# Helices 2 and 3 of a minibinder against an SLT-domain transglycosylase

The target is a transglycosylase SLT domain-containing protein from a Chloroflexota bacterium.

Target sequence: MVLAEPRLREVLRAAGWPRSELDNAVTIAFHESRWNPRAINSDDPSGGSYGLFQINGWWKYFGEDEVGERFDPVLAVRPLYNARYALRIWRKSGWKPWSTKRFI

Starting minibinder: SRYAERAVRALEELVEELSDDPSLRELAEDIARYIERRSRFMPRSRREALLQFLEGLFRYVERRGFSERAIELAEEAYRAARRWRRE

Computed backbone of the complex, before any changes:
């Protein structure tokens, strides 16, 4: 269930993360989910934070406006989907949406 | 809208009260920016979705037991958004 780091790096590369950001993304995902692609935290106002990058349910409602694609929480536990969506957010805003950026 | 502006101001002040929860602080800031960018042209259905989301934020802030000021600001953002929805 929890990914090993080499597998996570394969997922991040497949999602299209730039090589210069792979170490950062690995670190962020560790502090968000401990590399558990099925991590769900339902103790927040948006109805959850989902998967490897703990993507907020805000993106279900407003992601199309913000990054051109609506976030689907049903798919959010799929490692590749989650990593790809996180990349959309990252391309828009960098690491600002992740308070765990303090570890990078 | 003056109500959209009030909601934004309440959220911006709330950001300052949420230092203990950086992820929630970033969320409040995201909502404020979204409203600020789109308030002139936001359709009613979008304002409805935002109102529901702001109600959830208020309930969460209340349940978590943040400061009385944080609770008041979250409630003000919600109440301002309720009025804005009618416009």
């Amino acid at each position: 269930m929890v990914l090993a780091e080499p597998r996570l790096r394969e997922v991040l590369r497949a999602a299209g993360w730039p090589r210069s950001e792979l170490d950062n993304a690995v670190t962020i995902a560790f502090h968000e989910s401990r590399w558990n692609p099925r991590a769900i935290n339902s103790d927040d106002p948006s109805g959850g934070s989902y998967g490897l990058f703990q993507i907020n349910g805000w993106w279900k409602y407003f992601g199309e406006d913000e990054v051109g694609e609506r976030f689907d929480p049903v798919l959010a536990v799929r490692p590749l989907y989650n990593a790809r969506y996180a990349l959309r957010i990252w391309r828009k805003s960098g690491w600002k949406p992740w308070s765990t950026k303090r570890f990078i | 809208s003056r109500y959209a502006e009030r909601a934004v101001r309440a959220l911006e002040e709330l950001v300052e009260e949420l230092s203990d929860d950086p992820s929630l602080r970033e969320l409040a800031e995201d909502i404020a920016r979204y409203i600020e960018r789109r308030s002139r042209f936001m359709p009613r259905s979008r304002r409805e979705a935002l109102l529901q989301f702001l109600e959830g934020l208020f309930r969460y802030v209340e349940r978590r037991g943040f400061s009385e000021r944080a609770i008041e600001l979250a409630e003000e953002a919600y109440r301002a958004a309720r009025r804005w929805r009618r416009e």

Every structure and every outcome described here was computed; none was measured in the laboratory.

## Helix 2 beside W58, F62, D65 and E66

The first step made two changes on the binder's helix 2: Y to E at position 34 and R to M at position 38. Y34 had lain against W58, F62, D65 and E66 of the target and hydrogen-bonded to D65, while R38 had rested on D65. Together, the changes were predicted to be harmful, and the baseline stayed as it was. The variant gave no reliable placement, so its new contacts can't be read. A likely reason is charge: E34 would put a negative side chain beside two target acids, and M38 would remove a positive one.

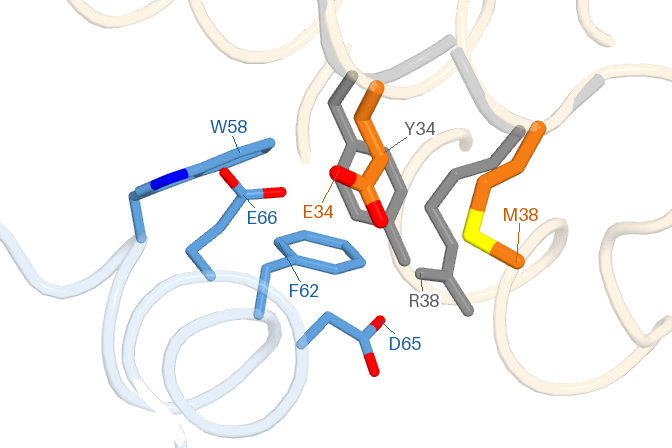
Y to E at position 34 and R to M at position 38, laid onto the earlier design's pose near target residues W58, F62, D65 and E66; the old side chains are gray, the new ones orange and the target blue. Here and below, any dashes link polar atoms that lie close in one sampled model; the text counts only contacts that most of the models share.

The next step tried Y to W at position 34, along with L to V at position 27 and F to L at position 53. In the baseline, L27 touched the target's P45 and W58, and F53, on helix 3, touched S46 and W58. The modelled interface deteriorated, and the baseline was kept. Again the model was unsure where the variant sat. V27 and L53 are both smaller than the residues they replaced and may have filled the surface less well, but the share of each change is unknown.

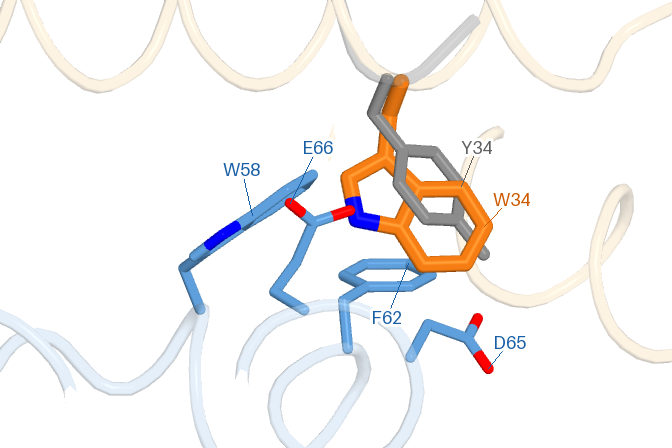
Y to W at position 34, laid onto the earlier design's pose, with target residues W58, F62, D65 and E66.

A third version of position 34 followed, Y to L, joined by L to F at position 24 and L to V at position 57. Both of those leucines had touched the target's P45. This combination too was predicted to be harmful, and it was not carried forward. No trustworthy pose came with it. Leucine has a greasy side chain that cannot hydrogen-bond to D65 as tyrosine did, which may be part of the reason.

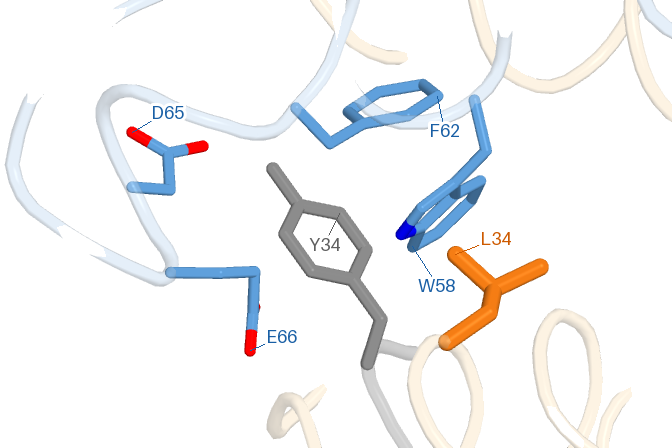
Y to L at position 34, laid onto the earlier design's pose, with target residues W58, F62, D65 and E66.

## The P45 corner and the two helices above it

Four changes came next: D to L at position 30, I to Y at position 31, L to F at position 57 and Y to K at position 60. D30 had only grazed the target's W58, whereas I31 had sat firmly on it. L57 had touched P45, and Y60 had covered D43, D44 and P45. The modelled interface deteriorated, leaving the baseline unchanged. With no dependable pose, the contacts offer no explanation, and the loss can't be assigned to any one of the four.

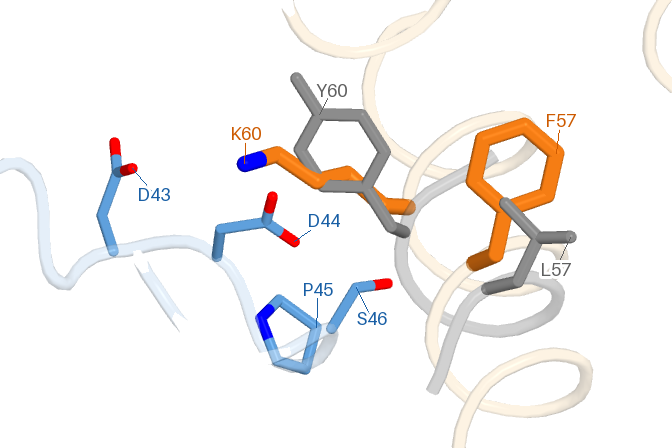
Y to K at position 60 and L to F at position 57, near target residues D43, D44, P45 and S46.

The following step returned to two of those regions with E to N at position 26, D to Q at position 30, R to K at position 46 and Y to S at position 60. E26 had made slight contact with the target's K96 and K101. R46 had done more: it lay on F62, formed a salt bridge with D65 and hydrogen-bonded to the backbone of Y61. This set was predicted to be helpful and became the new baseline.

The side chain of N26 now hydrogen-bonded to the backbone of P97, and Q30 lay against W58. K46 kept all the contacts of the arginine, while S60 kept only P45. Elsewhere, binder residue L27 exchanged W58 for S46, F53 gained F62, P22 lost S99 and R63 lost its salt bridge with D43. The gain probably owes something to the new polar and packing contacts on helix 2, though the four changes were never separated.

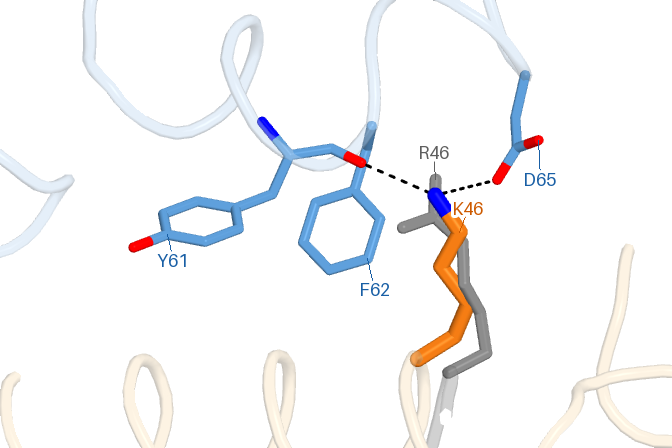
R to K at position 46, with target residues Y61, F62 and D65.

## K96 on one side, Y61 and F62 on the other

Here R became E at position 33 and A became I at position 49. R33 had sat near the target's K96, positive facing positive; A49 had touched Y61 and F62. The modelled interface improved again, and both changes were carried forward. E33 formed a salt bridge with K96, and I49 stayed on the same two aromatic residues with a larger side chain. N26 also picked up contact with S99. Replacing a like charge with an opposite one is a plausible source of the gain, with the added bulk of I49 perhaps helping.

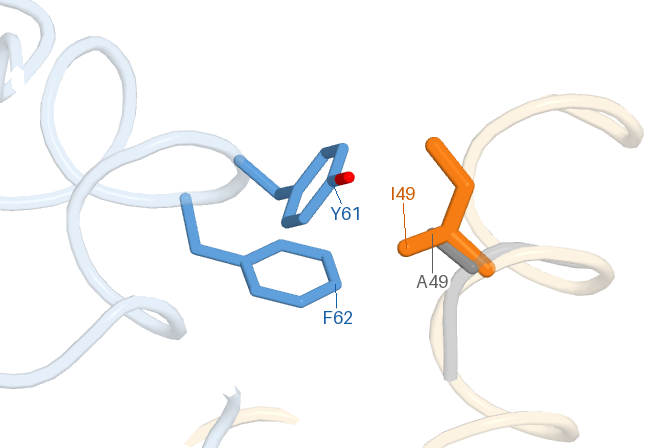
A to I at position 49, with target residues Y61 and F62.

## Positions away from the contact surface

The next step changed D to G at position 20, M to I at position 42 and R to K at position 63. The first two lie in binder loops and the third on helix 3, and none had a lasting contact with the target in the baseline. Even so, the set was predicted to be helpful, and it was adopted. The new residues made no steady contact either. Y34 regained its packing on D65 and R38 formed a salt bridge with E66, while N26 let go of S99. Why remote changes should have had this effect, the contacts don't show.

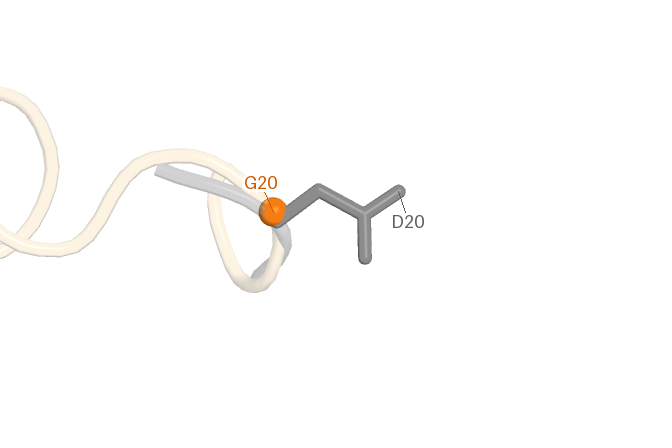
D to G at position 20, with no target residue close enough to be drawn.

Two more remote positions were then tested: R to G at position 40, in a loop, and E to F at position 75, on helix 4. Neither original residue held on to the target. The pair was predicted to be harmful, so the baseline stood. G40 and F75 touched nothing on the target, and no other contact changed, so the interface gives no reason for the result.

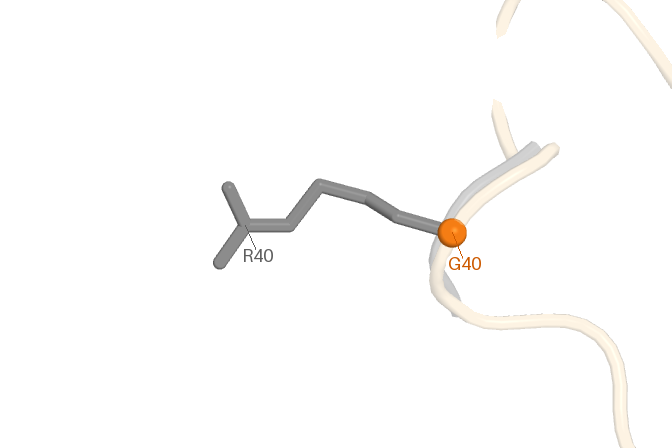
R to G at position 40, with no target residue close enough to be drawn.

## R37 at E66, and F53 among the aromatics

R to A at position 37 was paired with E to L at position 62. R37 had formed a salt bridge with the target's E66; E62 had no steady contact. The modelled interface deteriorated and the baseline was retained. A37 reached nothing, and neighbouring R38 lost its own salt bridge with E66. The loss of positive charge next to this acid is the likeliest reason, although E62 changed at the same time.

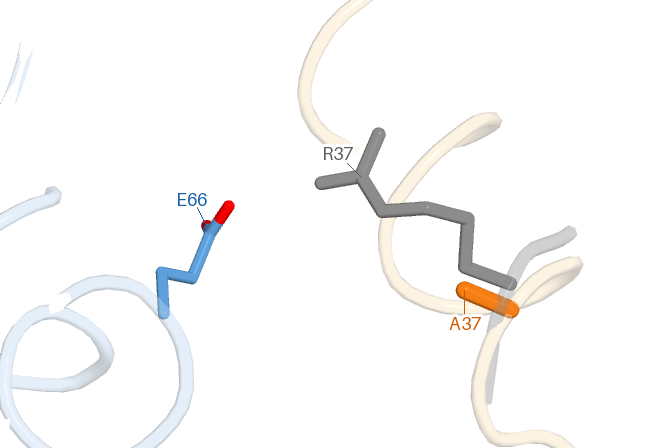
R to A at position 37, with target residue E66.

Position 37 changed again in the next step, R to Y, together with E to Q at position 33, F to Y at position 53 and G to F at position 56. By now F53 lay against S46, W58, Y61 and F62 of the target, and G56 just grazed P45. The combination was predicted to be harmful and was set aside. Y53 kept its packing and added hydrogen bonds to the backbone of S46 and W58, and F56 settled on P45. But Q33 merely brushed K96, Y37 reached nothing, and L24 and L27 both came away from P45, with L27 leaving S46 as well. Losing the salt bridges at 33 and 37 probably outweighed the new contacts.

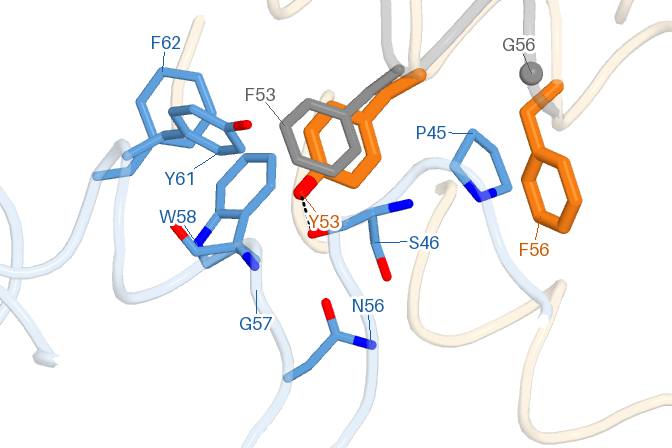
F to Y at position 53 and G to F at position 56, with target residues P45, S46, N56, G57, W58, Y61 and F62.

F to Y at position 53 then appeared with R to K at position 37 and L to F at position 57, where L57 now made only slight contact with P45. The modelled interface deteriorated badly, and the baseline remained. Y53 made the same backbone hydrogen bonds but lost F62; F57 did no more than L57 had, and N26 regained S99. K37 kept the positive charge yet lost E66 and ended up near the target's K92. That swap of an attractive pairing for a repulsive one may explain part of the drop.

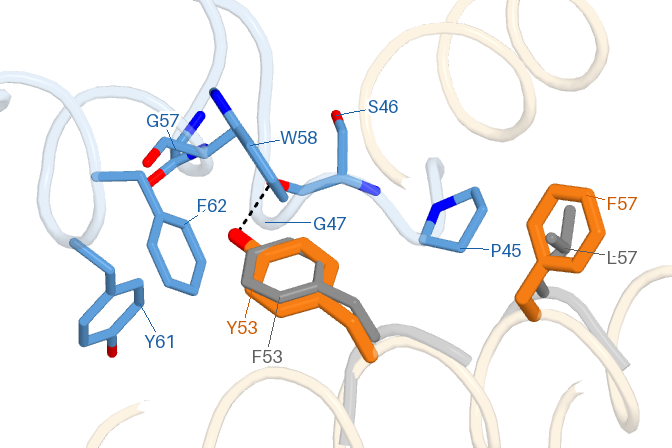
F to Y at position 53 and L to F at position 57, with target residues P45, S46, G47, G57, W58, Y61 and F62.

## Q30 at N56 and W58

In this step Q became L at position 30 and F became A at position 53. Q30 had come to hydrogen-bond to the target's N56 while lying on W58. The pair was predicted to be harmful, and neither change was kept. L30 covered W58 and W59 but gave up the hydrogen bond; A53 only skimmed S46, and L27 lost S46. New polar contacts from S23 and R64 to D44 did not make up for this. The small alanine probably left the target's aromatic side chains poorly covered.

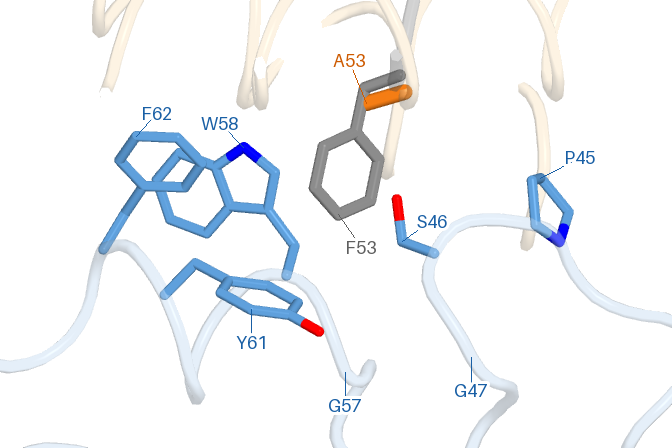
F to A at position 53, with target residues P45, S46, G47, G57, W58, Y61 and F62.

L at position 30 was tried once more, with L to V at position 27 and K to S at position 46. K46 was still on F62 and paired with D65. The modelled interface became much worse, and the baseline held. V27 barely met P45 and N56, L30 kept W58 alone, and S46 on the binder hardly reached F62. Each new side chain gave up contact, and the uncharged serine could not replace the salt bridge, a likely contributor.

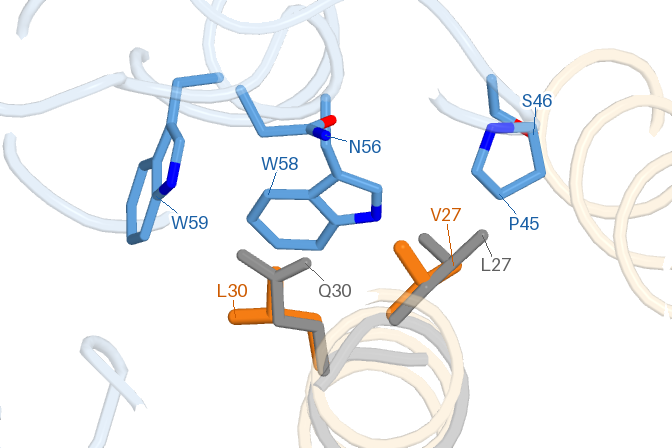
L to V at position 27 and Q to L at position 30, with target residues P45, S46, N56, W58 and W59.

Next came Q to W at position 30, K to I at position 46 and R to N at position 64, where R64 had made only faint contact with D43 and P45. This set was predicted to be strongly harmful and went no further. W30 packed against N56 and W58 without the hydrogen bond, I46 kept F62 but not D65, and N64 touched nothing. L27 also lost P45, and Y34 lost E66. The missing charge at position 46 probably mattered, since isoleucine cannot pair with an acid.

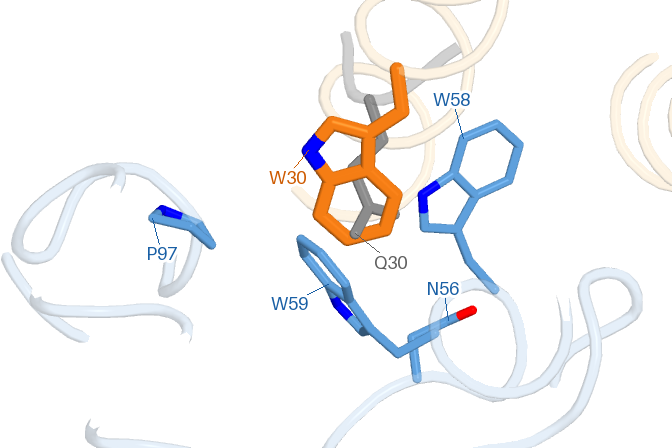
Q to W at position 30, with target residues N56, W58, W59 and P97.

## Y34 and K46 around D65

Q to M at position 30 was combined with Y to A at position 34, whose tyrosine still spanned W58, F62, D65 and E66 and hydrogen-bonded to D65. The modelled interface suffered a large deterioration, and the baseline was untouched. M30 held only W58, as did A34, and R38 lost its hydrogen bond to the backbone of D65. Alanine is too small and nonpolar to do the work of tyrosine, the probable main cause.

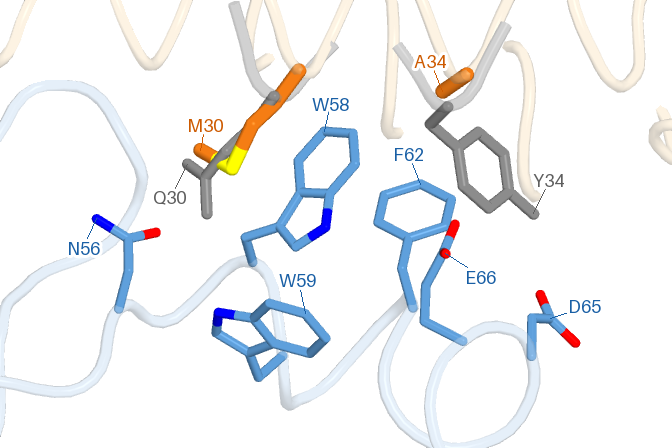
Y to A at position 34 and Q to M at position 30, with target residues N56, W58, W59, F62, D65 and E66.

The last step changed P to N at position 22, N to V at position 26 and K to H at position 46. P22 had just touched S99. The set was predicted to be harmless, about level with the baseline, which was therefore kept. N22 did as little as P22. V26 swapped its hydrogen bond for packing on P97 and S99, and H46 kept F62 and hydrogen-bonded to D65. Binder residue D21 gained S99, a salt bridge with K101 and a backbone hydrogen bond to R102, while R38 lost both its hydrogen bond to the D65 backbone and its salt bridge with E66. These gains and losses may have roughly cancelled.

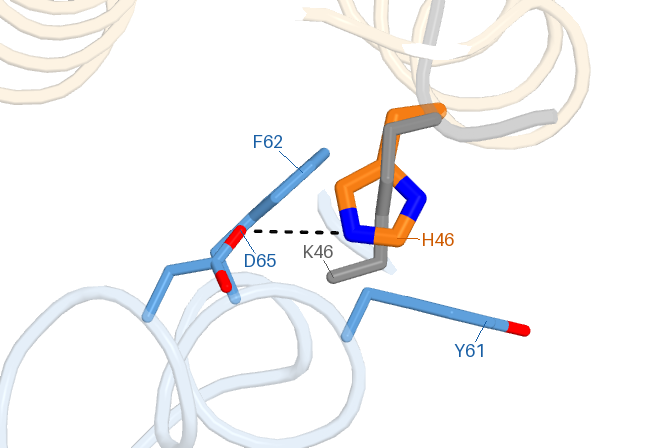
K to H at position 46, with target residues Y61, F62 and D65.

## The finished interface

The best design overall was the one reached with G20, I42 and K63, which also carried N26, Q30, E33, K46, I49 and S60. It was predicted to be far better than the starting design, with a confidently modelled interface.

Final minibinder: SRYAERAVRALEELVEELSGDPSLRNLAEQIAEYIERRSRFIPRSKREILLQFLEGLFRSVEKRGFSERAIELAEEAYRAARRWRRE

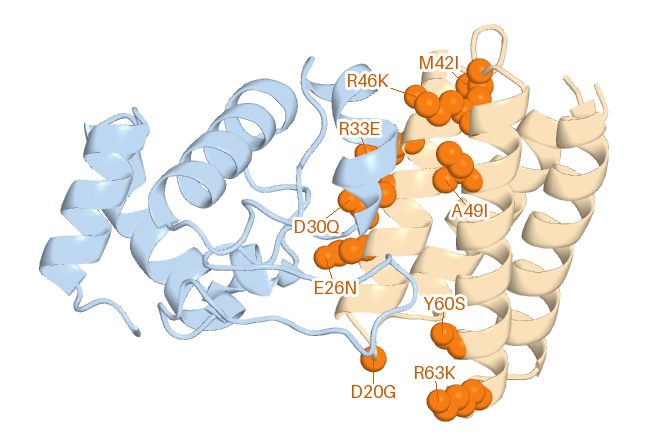
The whole final complex, with the target pale blue, the binder pale orange and the side chains that differ from the start shown as orange spheres.

## What this target wants from a binder

The predictions favor two neighbouring helices laid across the target's aromatic residues, W58, Y61 and F62, with charges matched around the edge. Position 34 is best left as tyrosine, which combines aromatic bulk with a hydrogen bond to D65; E, W, L and A all appeared in losing sets. Position 53 favors phenylalanine. L, A and Y fared worse there, always in company, so the extra hydrogen bonds of tyrosine are not proven harmful in themselves.

Around D65 and E66, the predictions favor positive side chains at 37, 38 and 46. Arginine looks best at 37, where A, Y and K each lost E66. At 46, arginine and lysine made the same contacts, histidine was tolerated in a mixed set, and serine and isoleucine came with large losses. Near K96 the preference reverses: glutamate at 33 suits it, and arginine does not.

Glutamine at 30 pairs polarity with contact to W58, and L, M and W all came in losing sets. Asparagine at 26 reaches the P97 backbone, though valine was tolerated. Leucines at 24 and 27 suit P45, and isoleucine at 49 suits Y61 and F62. What to avoid, then, is acid beside D65 and E66, positive charge at 33, and trimming the side chains that cover the aromatics. Because every step combined changes, these remain preferences for single positions, not isolated effects, and the influence of remote positions such as 20, 40 and 75 is still unexplained.